The target is an addiction module toxin of the HicA family, possibly a single domain of it. The binding site spans a set of β-strands, their connecting loops and a neighbouring helical surface.

Target sequence: MTRQQEILKKLRKAARSAGYTFEFSRSGGNHDIYDLDGVMIVVPRHRDINELTAVSIYKAAETKLGEKWWK

The starting antibody Fv is: VH: QVQLVESGGGVVQPGRSLRLSCASSGFTFSSYFDHWVRQPPGKGLEWVAFIYQYVDFKYYSDSVKGRFTISRDNSKNTVYLQMNSLRAEDTALYYCAREVLVRGRRSHLAYWGQGTLVTVSS VL: EIVLTQSPSSLSASVQDRVTITCRASQVVDKHLAWFQQKPGKAPKLLIYAASNLQSGVPSRFRGSGSGTDFTLTISSLQPEDFATYYCQQSHSLSYTFGGGTKVDIK

A model of the two together, with the target as the first chain:
């Protein structure tokens, strides 16, 4: 299990390092939608997120942050 | 070159089920939603459902909620619509469409298939 | 659910006429409003997104305007290929909706 806030922190840090913006866009019920410099990143609204879901969130960011950027 | 192709339509009796497929090809990978939009013969467009590519994030119109299930198989670049408890008012041409980002941040339904016809009649 | 009401439901016009179609939302949709063109037997084609942005490959005679609840599609000089049905569509709510359509016929 990975904490949601650690996922968001990792995304923010990597986006900043790459020169991209990472901003909250809107809520979608049980998910929050973020804008990674023109790429939608949808994140479940749970304190703890399973590892497969965490990888799925990171994969959504690969077009901006690079292949396997979270490793 | 980019293409969405629907399949699985047909004639069925009320109360029965059908599964529609939407196969995509030629797209550059990006963040997108895939949609089903239907159009009864001679009538307007009605949005049905969408699904996000990565995490489990999907929405349904009130008219199909509880009866239809949207799903995806990313290994096959295919989105499905499982339609249960079909009614006469579900008769329509069913389009799949892809919503993508254009010029910064705005998403829109830019890509459409040609549709697959579902007829629900006794 | 956000209801989109289009006016008129149909109209007749001549080539080179200026055509105006309106879309009114039952709730504020900010600029999350798109316009589509559909010809018989064809899939809808996106014309305008985010209320006023012209989609790539769409002629500049198409213009979108408005925000909030009141939106307009204008065709500044109608061409023979513009005879079609036009739909507005909102994405402000994640329960997307379409307007009822406006059929534009040749006079």
């Amino acid at each position: 299990m990975t904490r949601q806030q650690e996922i968001l922190k990792k995304l923010r840090k990597a986006a900043r390092s790459a020169g991209y913006t990472f901003e909250f866009s809107r809520s979608g019920g049980n998910h929050d939608i973020y804008d990674l410099d023109g790429v939608m990143i949808v994140v479940p609204r749970h304190r703890d997120i399973n590892e497969l879901t965490a990888v799925s969130i990171y994969k959504a960011a690969e077009t901006k942050l690079g292949e396997k950027w979270w490793k | 070159q980019v293409q969405l192709v629907e399949s699985g339509g047909g004639v069925v009796q009320p109360g029965r089920s059908l599964r529609l497929s939407c196969a995509s090809s030629g797209f550059t990978f990006s963040s997108y939603f895939d949609h089903w939009v239907r159009q009864p013969p001679g009538k307007g467009l009605e949005w049905v459902a969408f699904i996000y590519q990565y995490v489990d994030f999907k929405y349904y119109s009130d008219s199909v909620k509880g009866r239809f299930t949207i799903s995806r198989d990313n290994s096959k670049n295919t989105v499905y619509l499982q339609m249960n408890s079909l009614r006469a008012e579900d008769t329509a041409l069913y389009y799949c469409a892809r919503e993508v980002l254009v010029r910064g941040r705005r998403s829109h339904l830019a890509y459409w298939g040609q549709g697959t016809l579902v007829t629900v009649s006794s | 659910e956000i209801v989109l009401t289009q006016s008129p439901s149909s109209l007749s016009a001549s080539v080179q006429d200026r055509v105006t179609i309106t879309c009114r939302a039952s709730q504020v949709v900010d600029k999350h409003l798109a316009w589509f063109q559909q010809k018989p037997g064809k899939a809808p084609k996106l014309l305008i997104y985010a209320a006023s942005n012209l989609q790539s490959g769409v002629p500049s005679r198409f213009r979108g305007s408005g925000s909030g609840t009141d939106f307009t599609l204008t065709i500044s000089s109608l061409q023979p290929e513009d005879f079609a049905t036009y739909y507005c569509q909102q994405s402000h709510s994640l329960s997307y909706t379409f307007g009822g359509g406006t059929k534009v016929d040749i006079k």

Residues are numbered sequentially along each chain, not by an antibody scheme. Binder residues are marked VH or VL, and unmarked residues belong to the target. All structures and effects on binding here come from a model, with nothing tested in the laboratory.

At the start, CDR-H1 meets Met40, while CDR-H2 reaches from Gly28 across Val42 to helical Lys59 and Ala60. CDR-H3 touches Asp35, and CDR-L3 lies beside Arg26. Each variant is built on, and compared with, the best design so far, called the current lead.

VH F57R with VL S91E is predicted to weaken binding greatly. In the starting design, VH Phe57 rests against Gly28, His31, Ile33 and Val42, and the backbone of VL Ser91 hydrogen-bonds to Arg26. The variant cannot be placed reliably on the target, so its contacts are unknown. Arginine seems a poor substitute for a ring on a largely nonpolar patch, but either replacement could be responsible.

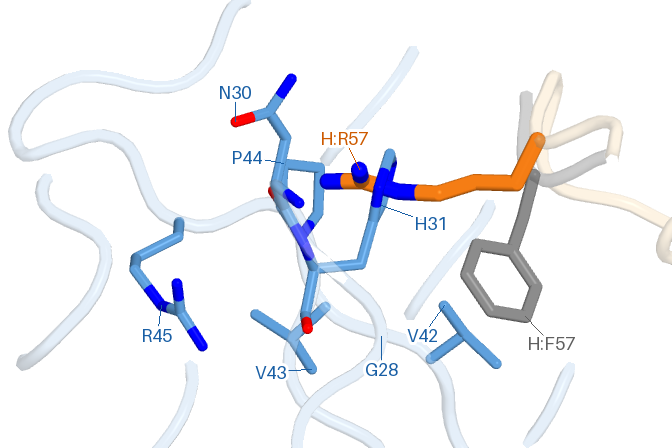
VH F57R laid onto the starting pose near His31, Val42 and Pro44, with the old side chain gray, the new one orange and target residues blue. Only one of the repeated predictions is pictured each time, with dashes for its possible hydrogen bonds; the discussion ignores those that don't recur across predictions.

With VH V55I, predicted affinity increases. Valine contacts Val42 and Ile57; isoleucine keeps Val42 and trades Ile57 for Pro44, Thr53 and Ser56. The extra methylene probably fills the space between strand and helix better while preserving a branched, nonpolar shape. This variant becomes the current lead.

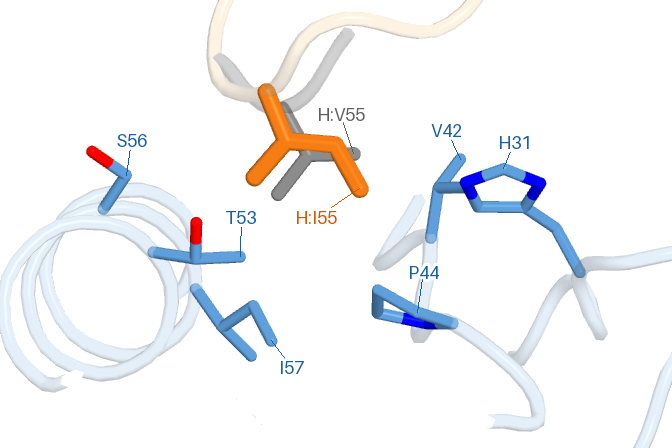
VH V55I among Val42, Pro44, Thr53, Ser56 and Ile57.

Combining VH L101M and VH V102T brings a predicted gain. VH Leu101 lies against Asp35 and Met40, and the longer, more flexible methionine also reaches Gly38 and Val39. VH Thr102 grazes Asp35 and Gly38, where valine has no stable contact. Further along the loop, VH Arg103 meets Asp37, the VH Gly104 backbone hydrogen-bonds to Asp35, and VH Arg105 touches Phe24. CDR-H3 seems to settle better as a whole, though the credit cannot be divided. Both replacements are carried forward.

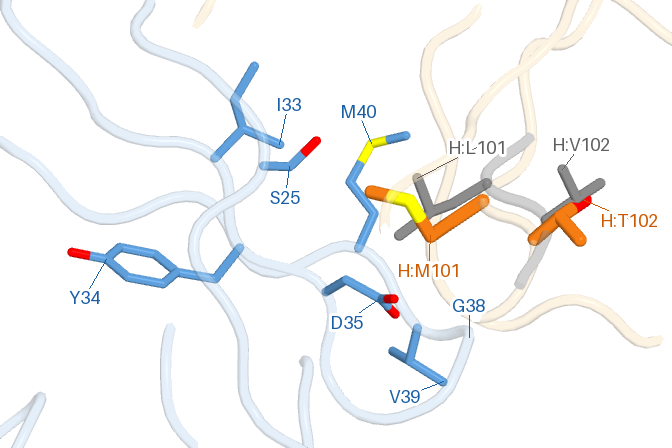
VH L101M and VH V102T beside Asp35, Gly38, Val39 and Met40.

VL L94F leaves predicted affinity about the same. Leucine touches Gly28, and the larger ring adds Arg26, Ser27 and Ile33. However, VH Phe57 loses Ile33 and VH Met101 loses Val39, so the additions may simply be offset. The current lead stays.

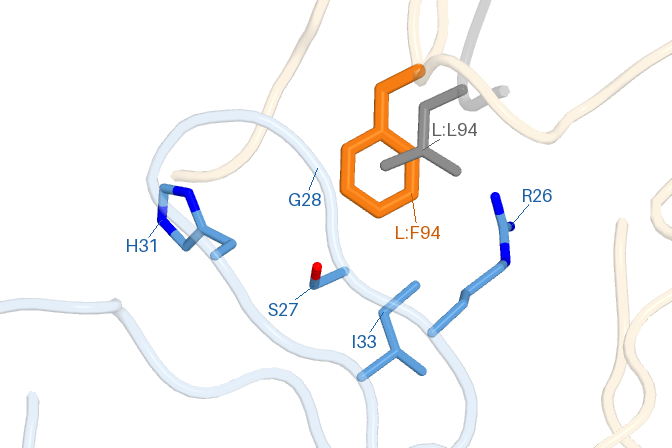
VL L94F near Arg26, Ser27, Gly28 and Ile33.

Pairing VH F29S with VL L94F is expected to make little difference. VH position 29 has no lasting target contact as either residue. VL Phe94 spreads over the same patch as before, and VL His32 meets Arg26, but VH Phe57 again gives up Ile33, and VH Tyr59 loses its hydrogen bond to the Gly28 backbone. The two phenylalanines may compete for Ile33. Neither replacement is kept.

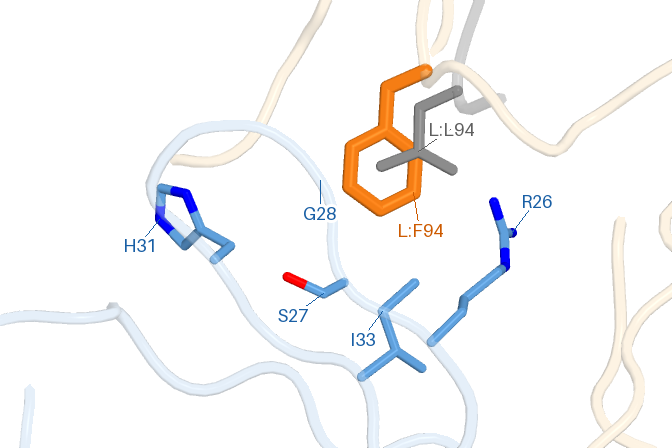
VL L94F, in the variant also carrying VH F29S, beside Arg26, Gly28 and Ile33.

For VH S30H, VH Y32W and VH Y54F together, the prediction is essentially unchanged. VH Ser30 hydrogen-bonds to Thr63, which histidine only brushes. VH position 32 is marginal to Met40 with either ring. VH Phe54 covers Lys59 and Ala60 just as tyrosine does, suggesting that the ring matters more than its hydroxyl. The current lead is retained.

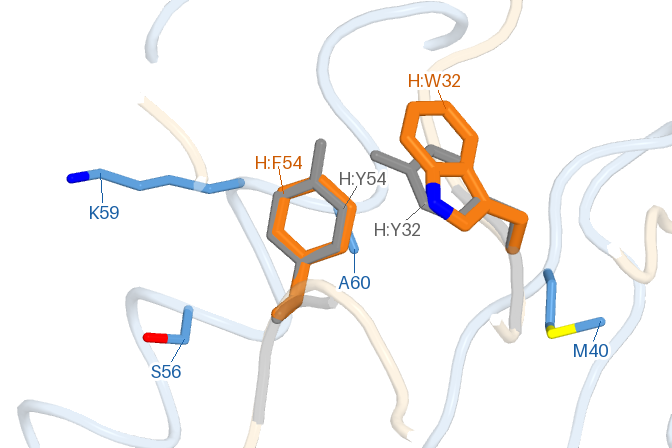
VH Y54F and VH Y32W with Met40, Ser56, Lys59 and Ala60.

VH Y52S produces a large predicted loss and is set aside. VH Tyr52 both lies against Met40 and Val42 and hydrogen-bonds to their backbone, whereas serine makes no persistent contact. Serine still has a hydroxyl, but apparently cannot deliver it to the strand, and it offers no ring for packing. As a lone replacement, this shows directly how much the position matters in the model.

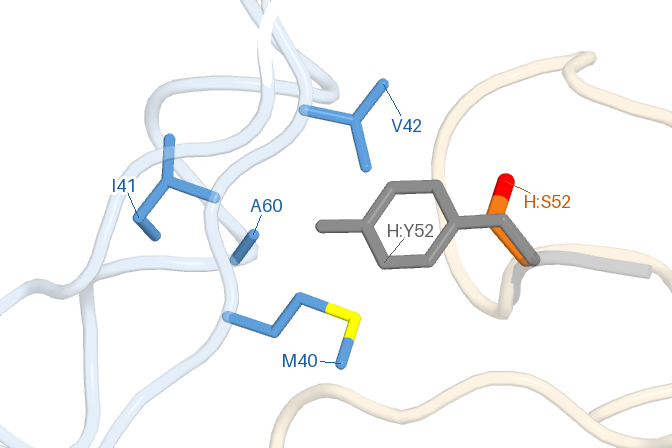
VH Y52S opposite Met40, Ile41 and Val42.

VH G104R with VL L94Q has no clear effect on predicted affinity. The backbone hydrogen bond from VH Gly104 to Asp35 gives way to a glancing arginine contact, and VH Arg103 loses a salt bridge with Asp37. VL Gln94 touches Gly28 as leucine does, while VH Phe57 picks up Gly28 and VL His32 picks up Arg26. Added positive charge near the aspartates brings no evident benefit, and the current lead stands.

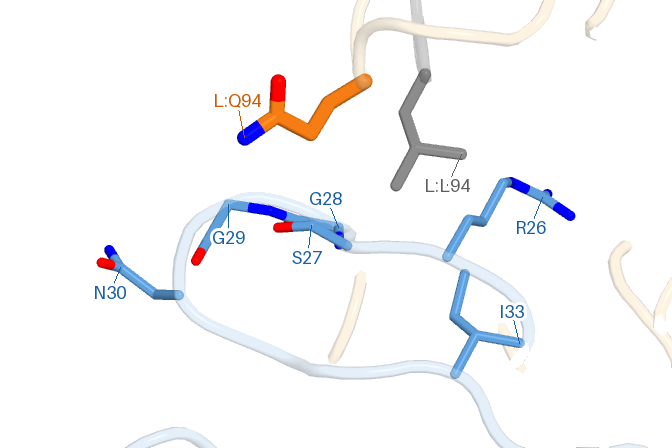
VL L94Q beside Arg26, Ser27, Gly28 and Ile33.

The combination of VH A110K, VL H32F and VL S91L is predicted to strengthen binding. VL Phe32 settles against Arg26, where histidine has no consistent contact. VL Leu91 keeps the backbone hydrogen bond to Arg26, and VH position 110 stays clear of the target. The gain comes even though VH Tyr52 loses its Met40 packing and its hydrogen bond to Val42, and VH Arg105 leaves Phe24. An aromatic ring against arginine is a plausible explanation, although no replacement is isolated. All three enter the current lead.

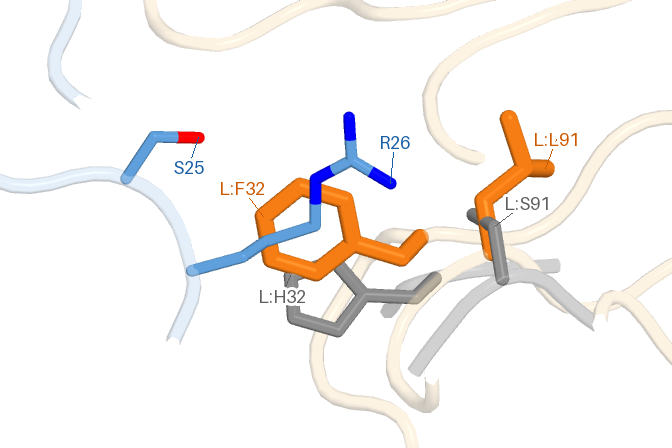
VL H32F and VL S91L next to Ser25 and Arg26.

Predicted affinity decreases sharply with VH S31F, VH Y54F and VH S107R. VH Ser31 nestles against Met40 and hydrogen-bonds to its backbone; phenylalanine does neither. VH Phe54 keeps Ala60 but loses Lys59. VH Ser107 hydrogen-bonds to Arg26, whereas arginine, though touching Arg26 and Met40, brings like charges together. The salt bridge from VH Glu99 to Arg26 also disappears. Since VH Y54F was tolerated in an earlier combination, the other two replacements are the likelier causes. None is adopted.

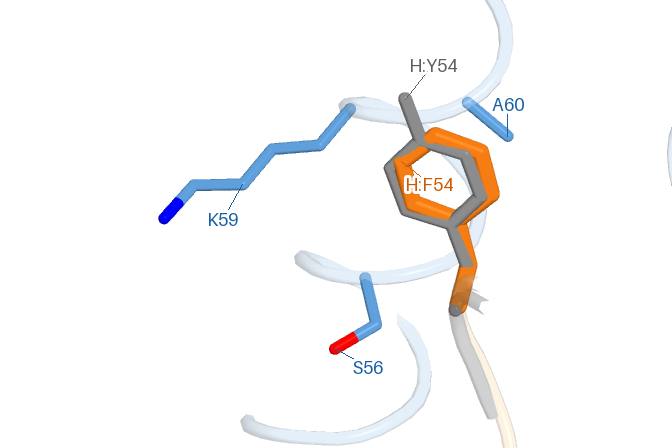
VH Y54F beside Ser56, Lys59 and Ala60.

VH S31F together with VL L94H is expected to hurt considerably. VH Phe31 now touches Ala60, again abandoning serine's interactions with Met40. VL His94 keeps Gly28 but loses the Ile33 contact that leucine makes in the current lead. New backbone hydrogen bonds involving Asn30 and Ser25 do not compensate. With VH S31F common to two large losses, a small polar residue appears to suit this position. The current lead is unchanged.

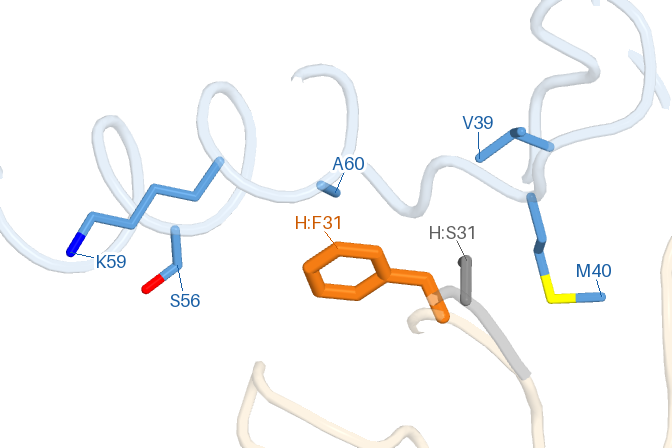
VH S31F with Val39, Met40, Lys59 and Ala60.

VL L94F plus VL Y96R gives a predicted loss. VL Phe94 touches Gly28 and Ile33, like the leucine it replaces. VL Tyr96 hydrogen-bonds to Arg26, but arginine puts a positive charge there, and the VH Glu99 salt bridge is lost. Because VL L94F was neutral in an earlier lead, repulsion from VL Arg96 is the more probable cause. The pair is dropped.

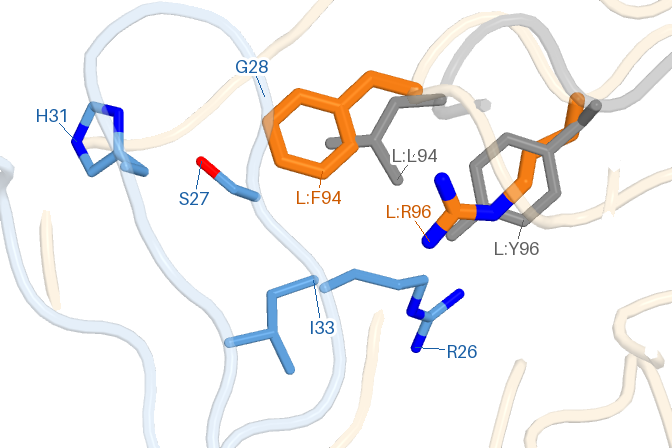
VL L94F and VL Y96R near Arg26, Gly28 and Ile33.

When VH E99D accompanies VL Y96R, predicted affinity decreases steeply. VL Arg96 again sits close to Arg26 in place of tyrosine's hydrogen bond. Aspartate preserves the charge of VH Glu99 but forms no salt bridge with Arg26, merely skimming Met40. Its shorter reach may explain the deeper loss, although the bridge also vanishes in the preceding variant, which has glutamate. The current lead remains.

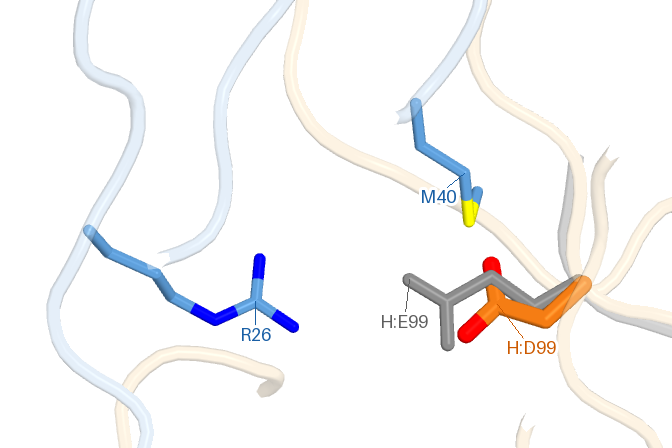
VH E99D with Arg26 and Met40.

VH Y52M with VL Y96W is predicted to weaken binding substantially. Methionine contacts Met40 and Val42, but has no hydroxyl to reproduce the hydrogen bond from VH Tyr52 to the Met40 backbone. Tryptophan hardly reaches Arg26, to which VL Tyr96 hydrogen-bonds. Nearby, VH Tyr54 shifts toward Val42, Ser56 and Ile57, while VH Ile55 loses Val42 and Ser56. Nonpolar bulk seems insufficient to replace this pair of tyrosines, and both stay.

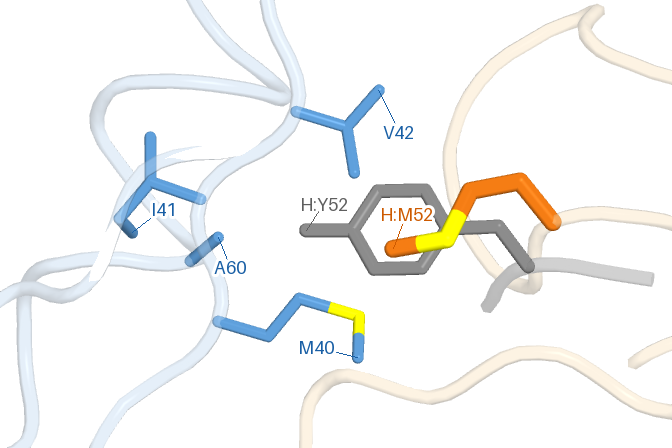
VH Y52M facing Met40, Ile41 and Val42.

VH F57Y and VH S107L are together expected to hurt. VH Tyr57 keeps His31 and Val42 and gains a hydrogen bond to the Gly28 backbone, but loses Ile33. VH Leu107 leans on Arg26 without serine's hydrogen bond, and VH Met101 slips off Gly38 and Val39. The new hydrogen bond apparently does not repay these losses, and neither replacement is carried forward.

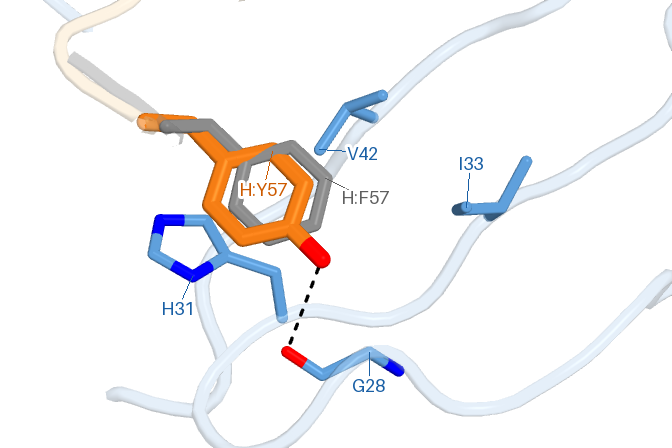
VH F57Y among Gly28, His31, Ile33 and Val42.

A large predicted loss follows VH Y54L, VH E99L and VL Y96H. These remove the ring over Lys59 and Ala60, the acidic partner of Arg26, and the tyrosine that hydrogen-bonds to that same arginine. No dependable bound structure emerges, so new contacts cannot be described. Disturbing the partners of Arg26 may be enough, but the individual effects are unresolved.

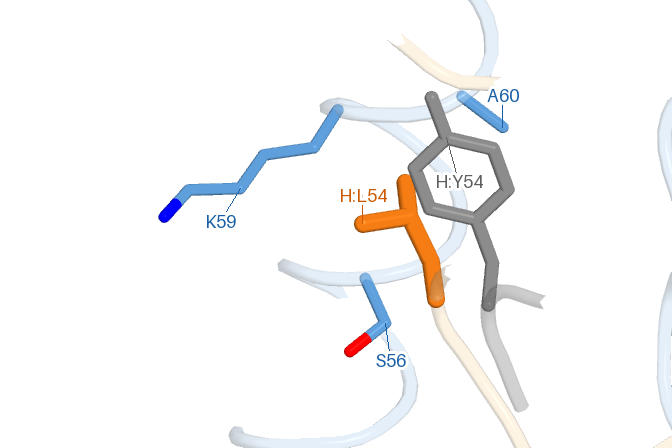
VH Y54L near Ser56, Lys59 and Ala60.

The best design overall carries VH V55I, L101M, V102T and A110K, with VL H32F and S91L. Its predicted affinity is far greater than that of the start, and its interface is modelled with confidence.

Final sequence: VH: QVQLVESGGGVVQPGRSLRLSCASSGFTFSSYFDHWVRQPPGKGLEWVAFIYQYIDFKYYSDSVKGRFTISRDNSKNTVYLQMNSLRAEDTALYYCAREVMTRGRRSHLKYWGQGTLVTVSS VL: EIVLTQSPSSLSASVQDRVTITCRASQVVDKFLAWFQQKPGKAPKLLIYAASNLQSGVPSRFRGSGSGTDFTLTISSLQPEDFATYYCQQLHSLSYTFGGGTKVDIK

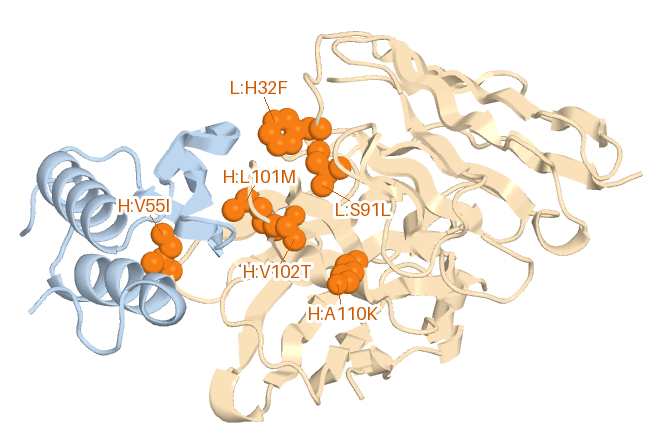
The final complex, with the target pale blue, the binder pale orange and side chains that differ from the start as orange spheres.

The predictions favor a binder that pairs hydrogen bonds to the target's strand backbone with close packing. At Met40 and Val42, this means tyrosine at VH 52 and a small polar serine at VH 31. Nonpolar side chains surround them: isoleucine at VH 55 toward Pro44, phenylalanine at VH 57 over His31 and Ile33, and methionine at VH 101 along Gly38 to Met40. An aromatic ring at VH 54 covers Lys59 and Ala60.

Arg26 appears to want an acidic partner with the reach of VH Glu99, hydrogen bonds from VH Ser107, VL Tyr96 and the VL 91 backbone, and a neighbouring ring such as VL Phe32. The predictions argue against positive charge beside Arg26, bulk at VH 31 and loss of the tyrosine at VH 52, while extra bulk at VL 94 offers no evident gain. Apart from VH 52, VH 55 and VL 94, these preferences are inferred from modelled contacts and from replacements made in combination.